Nanobody mutations against the UPF0122 protein DEO89_03575

A tyrosine on one helix of the target, with a lysine about a turn away on either side, marked the site on the UPF0122 protein DEO89_03575 from Eubacteriales. Beside it lay a leucine-rich patch and a short loop. All structures were modelled, and each effect came from comparing predicted interfaces, with nothing measured.

Target sequence: MDEIVRLSYLYDFYGPLLKEKQRQIFENYVLDDYSLSEIAGEYGMTRQGVHDIVKRSSEKLEEYESKLKLYRRFQGARERLEKVEELVRGEDLQNAEKIRSLTHEVYEML

Starting nanobody: QVQLQESGGGLVQAGGSLRLSCAASGSISSIDEAGWYRQAPGKQREFVAISAHGHTLYAGSVKGRFTISRDNAKNTVYLQMNSLEPEDTAVYYCNVEIDDKRYWGQGTQVTVSA

Modelled complex:
């Protein structure tokens, strides 16, 4: 998995726990694909200063995940649902249809 | 340099309520982050609630029943636990971050009887 993709998922869980400026800068760089230079211009900062904030924010998000494990639990649930759907695809029973419907509902709730 | 002391645990009937307190003492500039974790016998320590920068996050199993809060004047963090269930039985630990350093309390026992 791409490091940027992982950080985007971690941000979905833990982003609100960051300081406001860290959140805004991280969103611009990781989610909105602004360059470090563009962000530096917007915030009146150096390019290195923006890079340092992104790095420290990424480290904080990983620290939250190491302790709270919400993303790991989410991945585990998705993996189990995907496996259930795969098993149901091989079956031709009414229970298989109900299982598929229920797993799809859980999947959409995630 | 910072010490945390949990209190407010004890024995309570299912459906009851408890309020846990976590008092911080020592050289305290400000509490950047506060959290509660718990460990039931034979299980790993698990996340319960966290508060940082005006936002809170709860474990799914306690959402809607537990509320984290704090009193900055007393440097104290609280966990209000309502509608307690036997599955909430555990040792509860508070945790704070102050000046980029993390501190843990010693824990307080919560026991919920059927």
């Amino acid at each position: 998995m791409d490091e940027i993709v992982r950080l985007s998922y971690l941000y979905d869980f833990y982003g609100p726990l960051l300081k406001e400026k860290q959140r805004q800068i991280f969103e611009n760089y990781v989610l909105d694909d602004y360059s470090l230079s563009e962000i530096a211009g917007e915030y009146g900062m150096t390019r290195q200063g923006v890079h340092d904030i992104v790095k420290r924010s990424s480290e904080k998000l990983e620290e939250y995940e190491s302790k709270l494990k919400l993303y790991r639990r989410f991945q585990g649930a998705r993996e189990r649902l995907e496996k259930v759907e795969e098993l149901v695809r091989g079956e031709d029973l009414q229970n298989a249809e109900k299982i598929r419907s229920l797993t799809h509902e859980v999947y959409e709730m995630l | 340099q910072v010490q945390l002391q949990e209190s407010g645990g004890g024995l309570v009937q299912a459906g009851g309520s408890l309020r846990l307190s976590c008092a911080a003492s020592g050289s305290i500039s400000s509490i950047d982050e506060a959290g509660w974790y718990r460990q039931a016998p034979g299980k790993q320590r698990e996340f319960v609630a966290i508060s940082a920068h005006g936002h809170t996050l709860y474990a799914g199993s306690v959402k809607g029943r537990f509320t984290i809060s704090r009193d900055n004047a007393k440097n104290t963090v609280y966990l209000q636990m309502n509608s307690l269930e036997p599955e909430d039985t555990a040792v509860y630990y508070c945790n704070v971050e102050i000046d980029d350093k993390r501190y843990w309390g010693q824990g307080t026992q919560v026991t919920v009887s059927a």

Numbering runs sequentially along each chain, with no antibody scheme, and every mutation was in the nanobody. At the start, its CDR1 residue Glu33 hydrogen-bonded to that tyrosine, Tyr64, and shared the target's Lys60 with Glu97 of CDR3 as a salt-bridge partner. CDR2 covered the target's Tyr14, Pro16 to Lys19, Tyr64 and Leu70, while framework Phe47 lay against the target's Leu68.

E33M+A52M+H53D was predicted to bind far worse than the starting design. The mutant could not be placed reliably, so only the old contacts offered clues. Methionine at 33 removed the charge paired with the target's Lys60, while in CDR2 a longer side chain replaced Ala52 against the target's Leu17, and an acid replaced His53 beside Leu18 and Lys19. Any of these could have contributed.

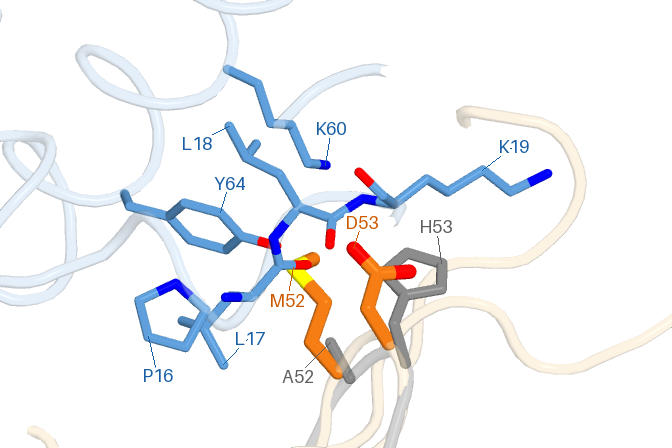
H53D and A52M laid onto the earlier pose near the target's Leu17, Leu18 and Lys19, with old side chains gray, new ones orange and target residues blue. Each close-up shows one of several predicted models, with close polar atoms joined by dashes; a bond that most other predictions lack is treated as absent in the text.

R102A, in CDR3, was predicted to improve binding and became the best design so far. Arg102 had formed a salt bridge with the target's Glu63, but also held a positive charge close to Lys60 and Lys67. Alanine made no lasting contact, which suggested that relieving the repulsion was worth more than the bridge. In CDR2, His53 gained a hydrogen bond to the backbone of the target's Leu17, and Leu57 traded contact with Leu70 for Leu17.

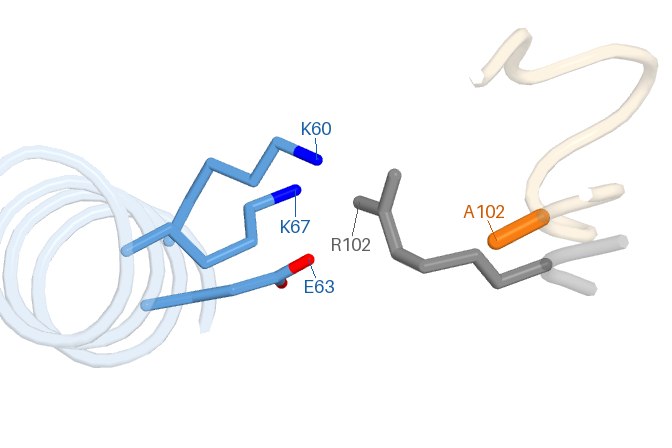
R102A with the target's Lys60, Glu63 and Lys67.

A52F+H55M+L57Y scored far below the R102A design, with no dependable binding geometry. These CDR2 positions had covered the target's Tyr14, Pro16 and Leu17. Adding aromatic rings at both 52 and 57 may have crowded Leu17, though no single mutation could be blamed.

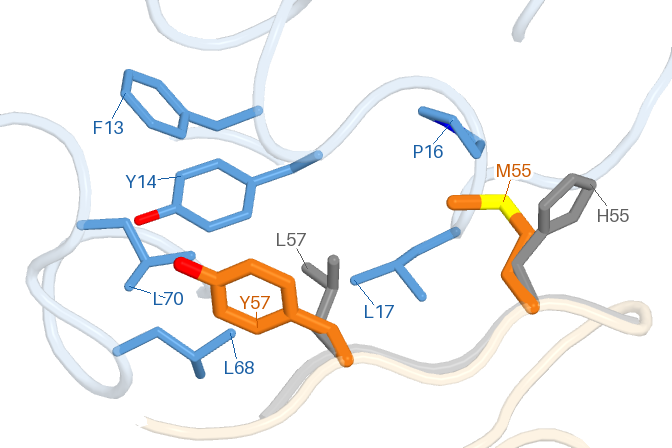
L57Y and H55M laid onto the earlier pose near the target's Tyr14, Pro16 and Leu17.

L57V+N95K+D100E ranked far worse than the best design so far. The shorter valine touched the target's Leu17 and Leu68 but no longer reached Tyr14. In CDR3, Lys95 grazed the target's Glu63 where asparagine had grazed Lys67, and Glu100 lost the aspartate's faint contact with Lys19. A salt bridge from the nanobody's Glu33 to Lys67 also disappeared, as did the His53 hydrogen bond. Poorer packing and an added positive charge near the target's lysines were both plausible causes.

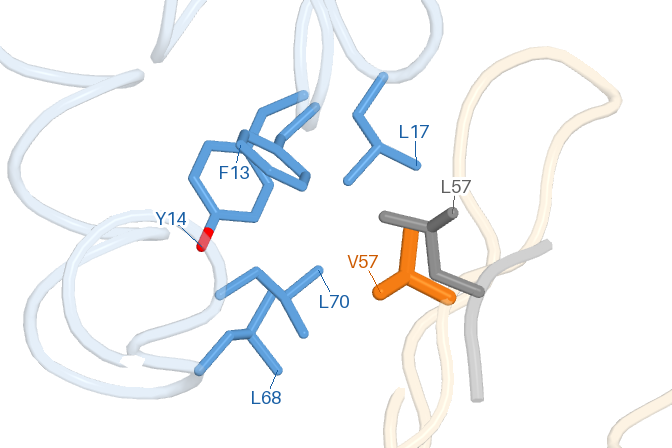
L57V with the target's Tyr14, Leu17 and Leu68.

E33N+H53P+L57D was predicted to be very damaging, and the model found no convincing arrangement for the pair. Asparagine could not replace the salt bridges of Glu33 to the target's Lys60 and Lys67, proline lacked the histidine's hydrogen-bond donor, and aspartate put a charge where leucine had met the target's Tyr14 and Leu17. Their separate costs remained unknown.

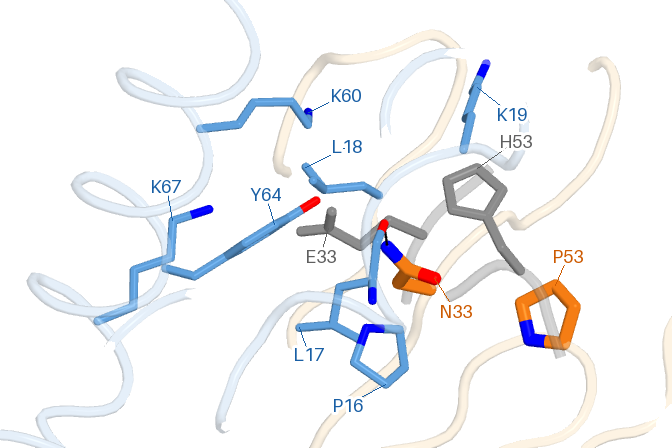
E33N and H53P with the target's Leu17, Lys19, Lys60 and Tyr64.

L57Y alone ranked worse than the R102A design. The tyrosine kept the leucine's contacts with the target's Tyr14 and Leu17, added Leu68 and Leu70, and hydrogen-bonded to the backbone of Phe13. The nanobody's Asp32 and Asp100 also gained salt bridges to the target's Lys19, although His53 lost its bond to Leu17. These mostly favorable changes did not explain the outcome.

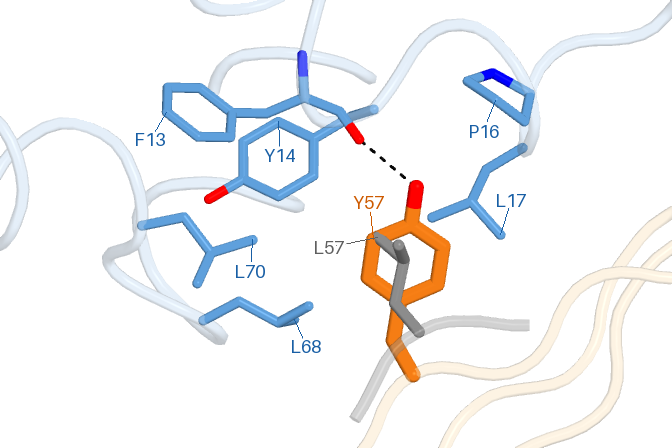
L57Y with the target's Phe13, Tyr14, Leu17, Leu68 and Leu70.

H53Q+T56S+L57Y was predicted to bind better and replaced the R102A design as the best so far. Tyr57 made the same contacts as in the single mutant, Gln53 lay against the target's Leu18 and Lys19 without the histidine's backbone bond, and position 56 stayed off the target. The nanobody's Asp32 paired with Lys19, and framework Tyr37 hydrogen-bonded to Lys67, while Glu33 gave up its bridge to that lysine and its packing against Tyr64. Since tyrosine alone had ranked worse, H53Q, T56S or both evidently made the difference, perhaps by letting CDR2 settle around the larger ring.

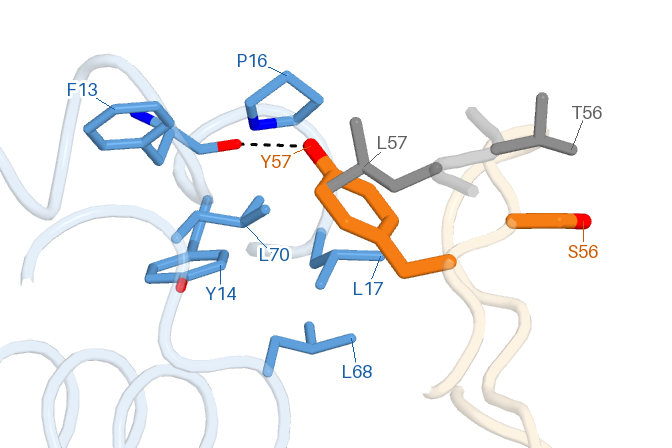
L57Y and T56S with the target's Phe13, Tyr14, Leu17 and Leu68.

D32R+Y57W+Y58H scored far below that new best design. In CDR1, arginine reached the backbone of the target's Leu17, but replaced the salt bridge to Lys19 with a like charge near both Lys19 and Lys60. Tryptophan kept the leucine contacts while losing Tyr14 and the bond to Phe13, and His58 lost a marginal contact with Leu68. Charge reversal and the missing hydroxyl at 57 were likely contributors, but were not tested apart.

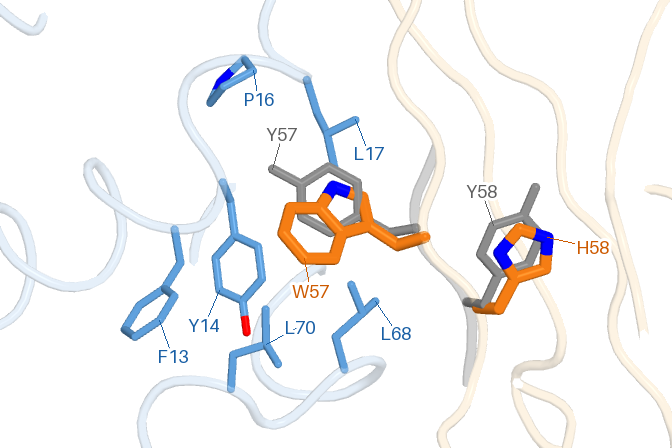
Y57W and Y58H with the target's Phe13, Tyr14, Leu17 and Leu68.

Q53D was predicted to impair binding. Aspartate stayed against the target's Leu18 and found a salt bridge with Arg23, but lost the glutamine's contact with Lys19. The bridge from the nanobody's Asp100 to Lys19 went too. A longer, neutral side chain seemed to suit this loop better, despite the new ion pair.

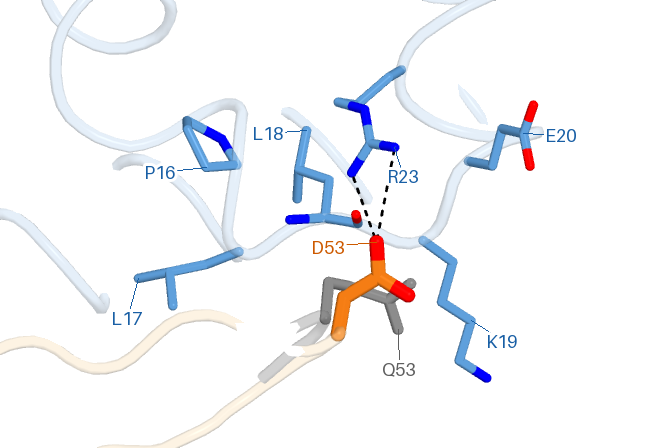
Q53D with the target's Leu18, Lys19 and Arg23.

With E33Y, the design ranked far worse. Tyrosine rested against the target's Tyr64 and hydrogen-bonded to Lys67, but the glutamate's salt bridge to Lys60 and hydrogen bond to Tyr64 were gone. This single mutation was the clearest evidence that a carboxylate mattered here, since an aromatic contact and a new hydrogen bond did not make up for it.

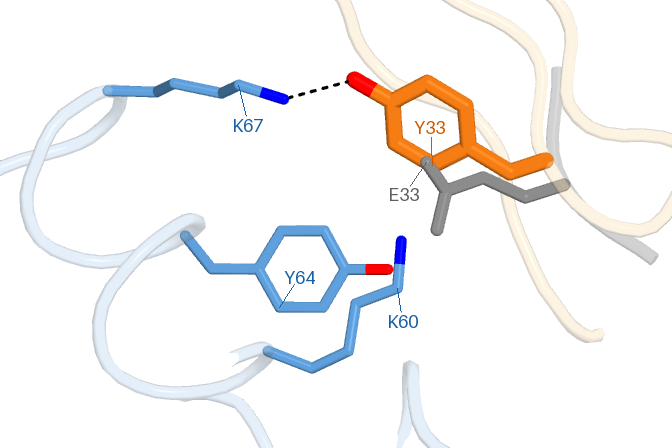
E33Y with the target's Lys60, Tyr64 and Lys67.

H55V+Y57M+A102E was predicted to be tolerated, scoring about level with the best design so far, and was not kept. Valine touched the target's Leu17 as well as Pro16. Methionine retained Tyr14, Leu17 and Leu68 but lost Leu70 and the bond to Phe13, and Glu102 found no regular partner. Added packing at 55 may have offset the losses at 57.

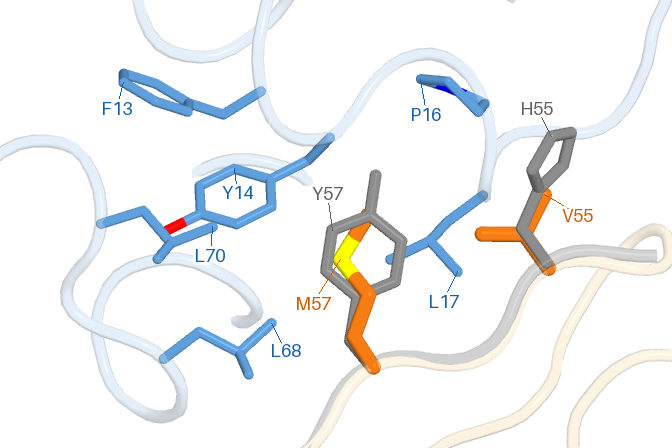
Y57M and H55V with the target's Tyr14, Pro16, Leu17 and Leu68.

A52G+Q53G+H55Q was predicted to bind worse. Gln55 preserved the contact with the target's Pro16, but the glycines only skimmed the surface where Ala52 had met Leu17 and Gln53 had met Leu18 and Lys19. Removing those side chains probably cost packing and made CDR2 more flexible.

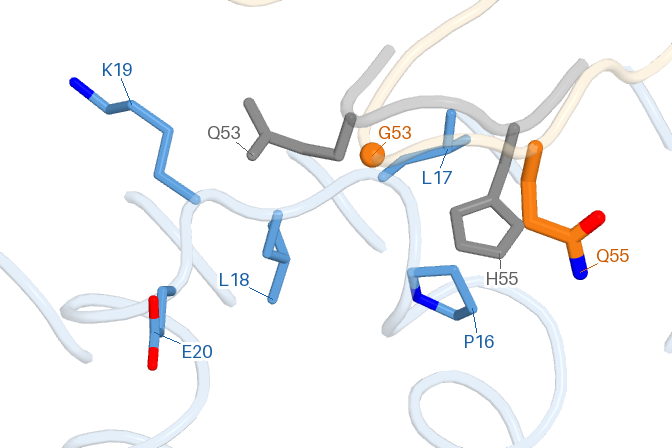
Q53G and H55Q with the target's Pro16, Leu17, Leu18 and Lys19.

S30T+A59I+D100E scored above the best design so far and took its place. Position 30, in CDR1, stayed clear of the target. Ile59, in CDR2, brushed the target's Lys67 and Leu68, where alanine had brushed only Leu68. Glu100 exchanged the salt bridge to Lys19 for a slight contact with Arg56, and the nanobody's Tyr37 lost packing against Lys67. The contacts did not account for the gain, and no mutation could be credited alone.

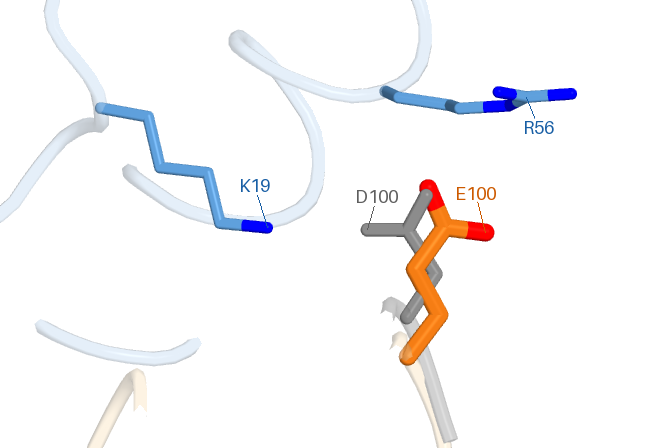
D100E with the target's Lys19 and Arg56.

The reversion Y57L ranked worse than this updated design. Leucine still touched the target's Tyr14, Leu17 and Leu68, but lost Leu70 and both the packing and the backbone hydrogen bond at Phe13. Tyrosine was therefore favored here, although leucine had been favored in the earlier design carrying His53 and Thr56. The value of the ring apparently depended on the rest of the nanobody.

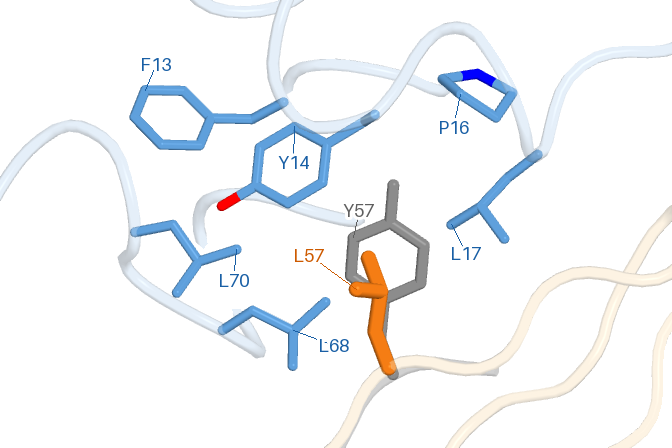
Y57L with the target's Phe13, Tyr14, Leu17, Leu68 and Leu70.

Y58F left predicted binding essentially unchanged and was not carried forward. Either ring at this CDR2 position made only glancing contact with the target's Leu68, so the hydroxyl appeared dispensable.

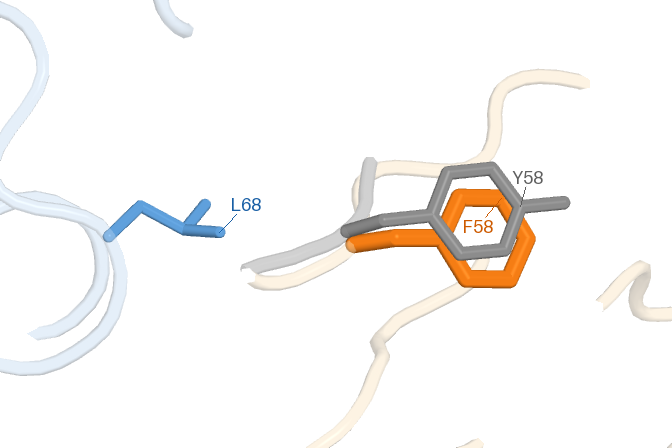
Y58F with the target's Leu68.

Y57R was predicted to bind far worse than the best design so far. Arginine kept the hydrogen bond to the backbone of the target's Phe13 and touched Leu17 and Leu68, but no longer packed with Phe13, Tyr14 or Leu70. Because uncharged leucine had cost less, a charge in this hydrophobic patch was the likely problem, and the hydrogen bond did not rescue it.

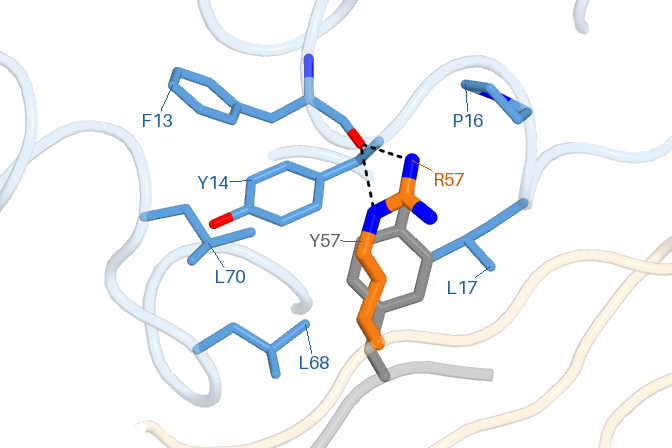
Y57R with the target's Phe13, Tyr14, Leu17, Leu68 and Leu70.

E33I+I50F+Q53Y scored far below the best design so far and yielded no trustworthy model of the complex. Isoleucine removed the carboxylate that had engaged the target's Lys60 and Tyr64, while bulky rings replaced the CDR2 residues Ile50, against Tyr64, and Gln53, against Leu18 and Lys19. The result agreed with the other losses of Glu33, though crowding could also have contributed.

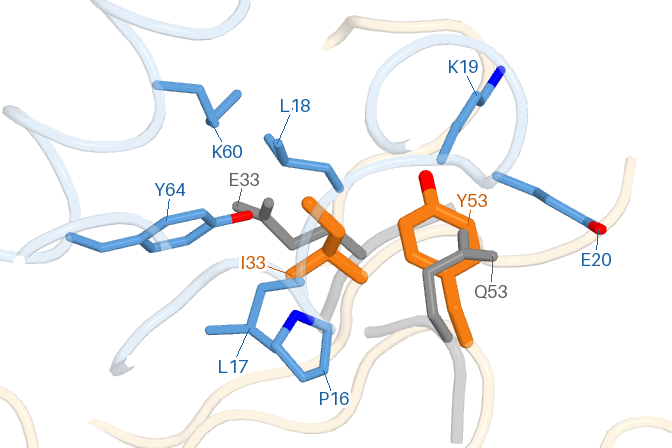
Q53Y and E33I with the target's Leu18, Lys19, Lys60 and Tyr64.

The best design overall carried S30T+H53Q+T56S+L57Y+A59I+D100E+R102A. It ranked far better than the start, and its interface was predicted with confidence.

Final nanobody: QVQLQESGGGLVQAGGSLRLSCAASGSISTIDEAGWYRQAPGKQREFVAISAQGHSYYIGSVKGRFTISRDNAKNTVYLQMNSLEPEDTAVYYCNVEIDEKAYWGQGTQVTVSA

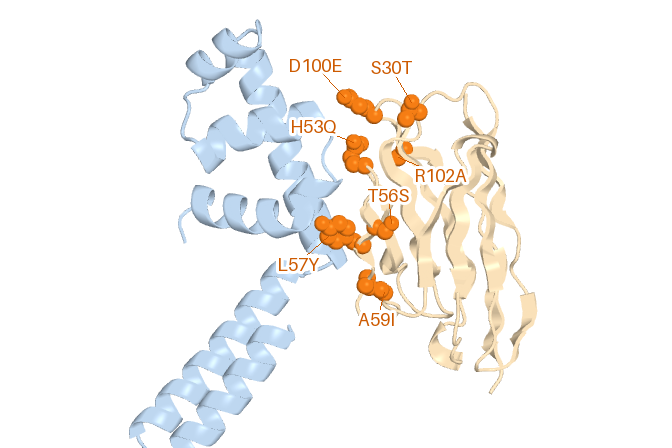
The whole final complex, with the target pale blue, the nanobody pale orange and side chains that differ from the start as orange spheres.

The predictions favored a binder that met this target's lysines with acidic or polar groups. Glu33, engaging the target's Lys60 and Tyr64, had the strongest support, as every mutant lacking it ranked far worse. The nanobody's Glu97 also paired with Lys60, Asp32 with Lys19 and Tyr37 with Lys67, though none was tested alone. Near Lys60 and Lys67, alanine at 102 was preferred to arginine.

On the hydrophobic side, the predictions favored a large, uncharged residue at 57 to cover the target's Phe13, Tyr14, Leu17, Leu68 and Leu70. Tyrosine was preferred to leucine in designs carrying Gln53 and Ser56, and methionine was tolerated alongside other mutations. Around it, the best design kept the nanobody's Phe47 against Lys67 and Leu68, Ile50 against Tyr64, a small Ala52 against Leu17, His55 against Pro16 and a neutral Gln53 along Leu18 and Lys19.

The changes to avoid, by these predictions, were loss of the acid at 33, a charge at 57, aspartate at 53 and positive side chains facing the target's lysines. Bulky residues at 50 or 52 and glycines at 52 and 53 also looked unfavorable, though only in combined mutants. An added salt bridge or hydrogen bond was not in itself a reliable sign of better predicted binding.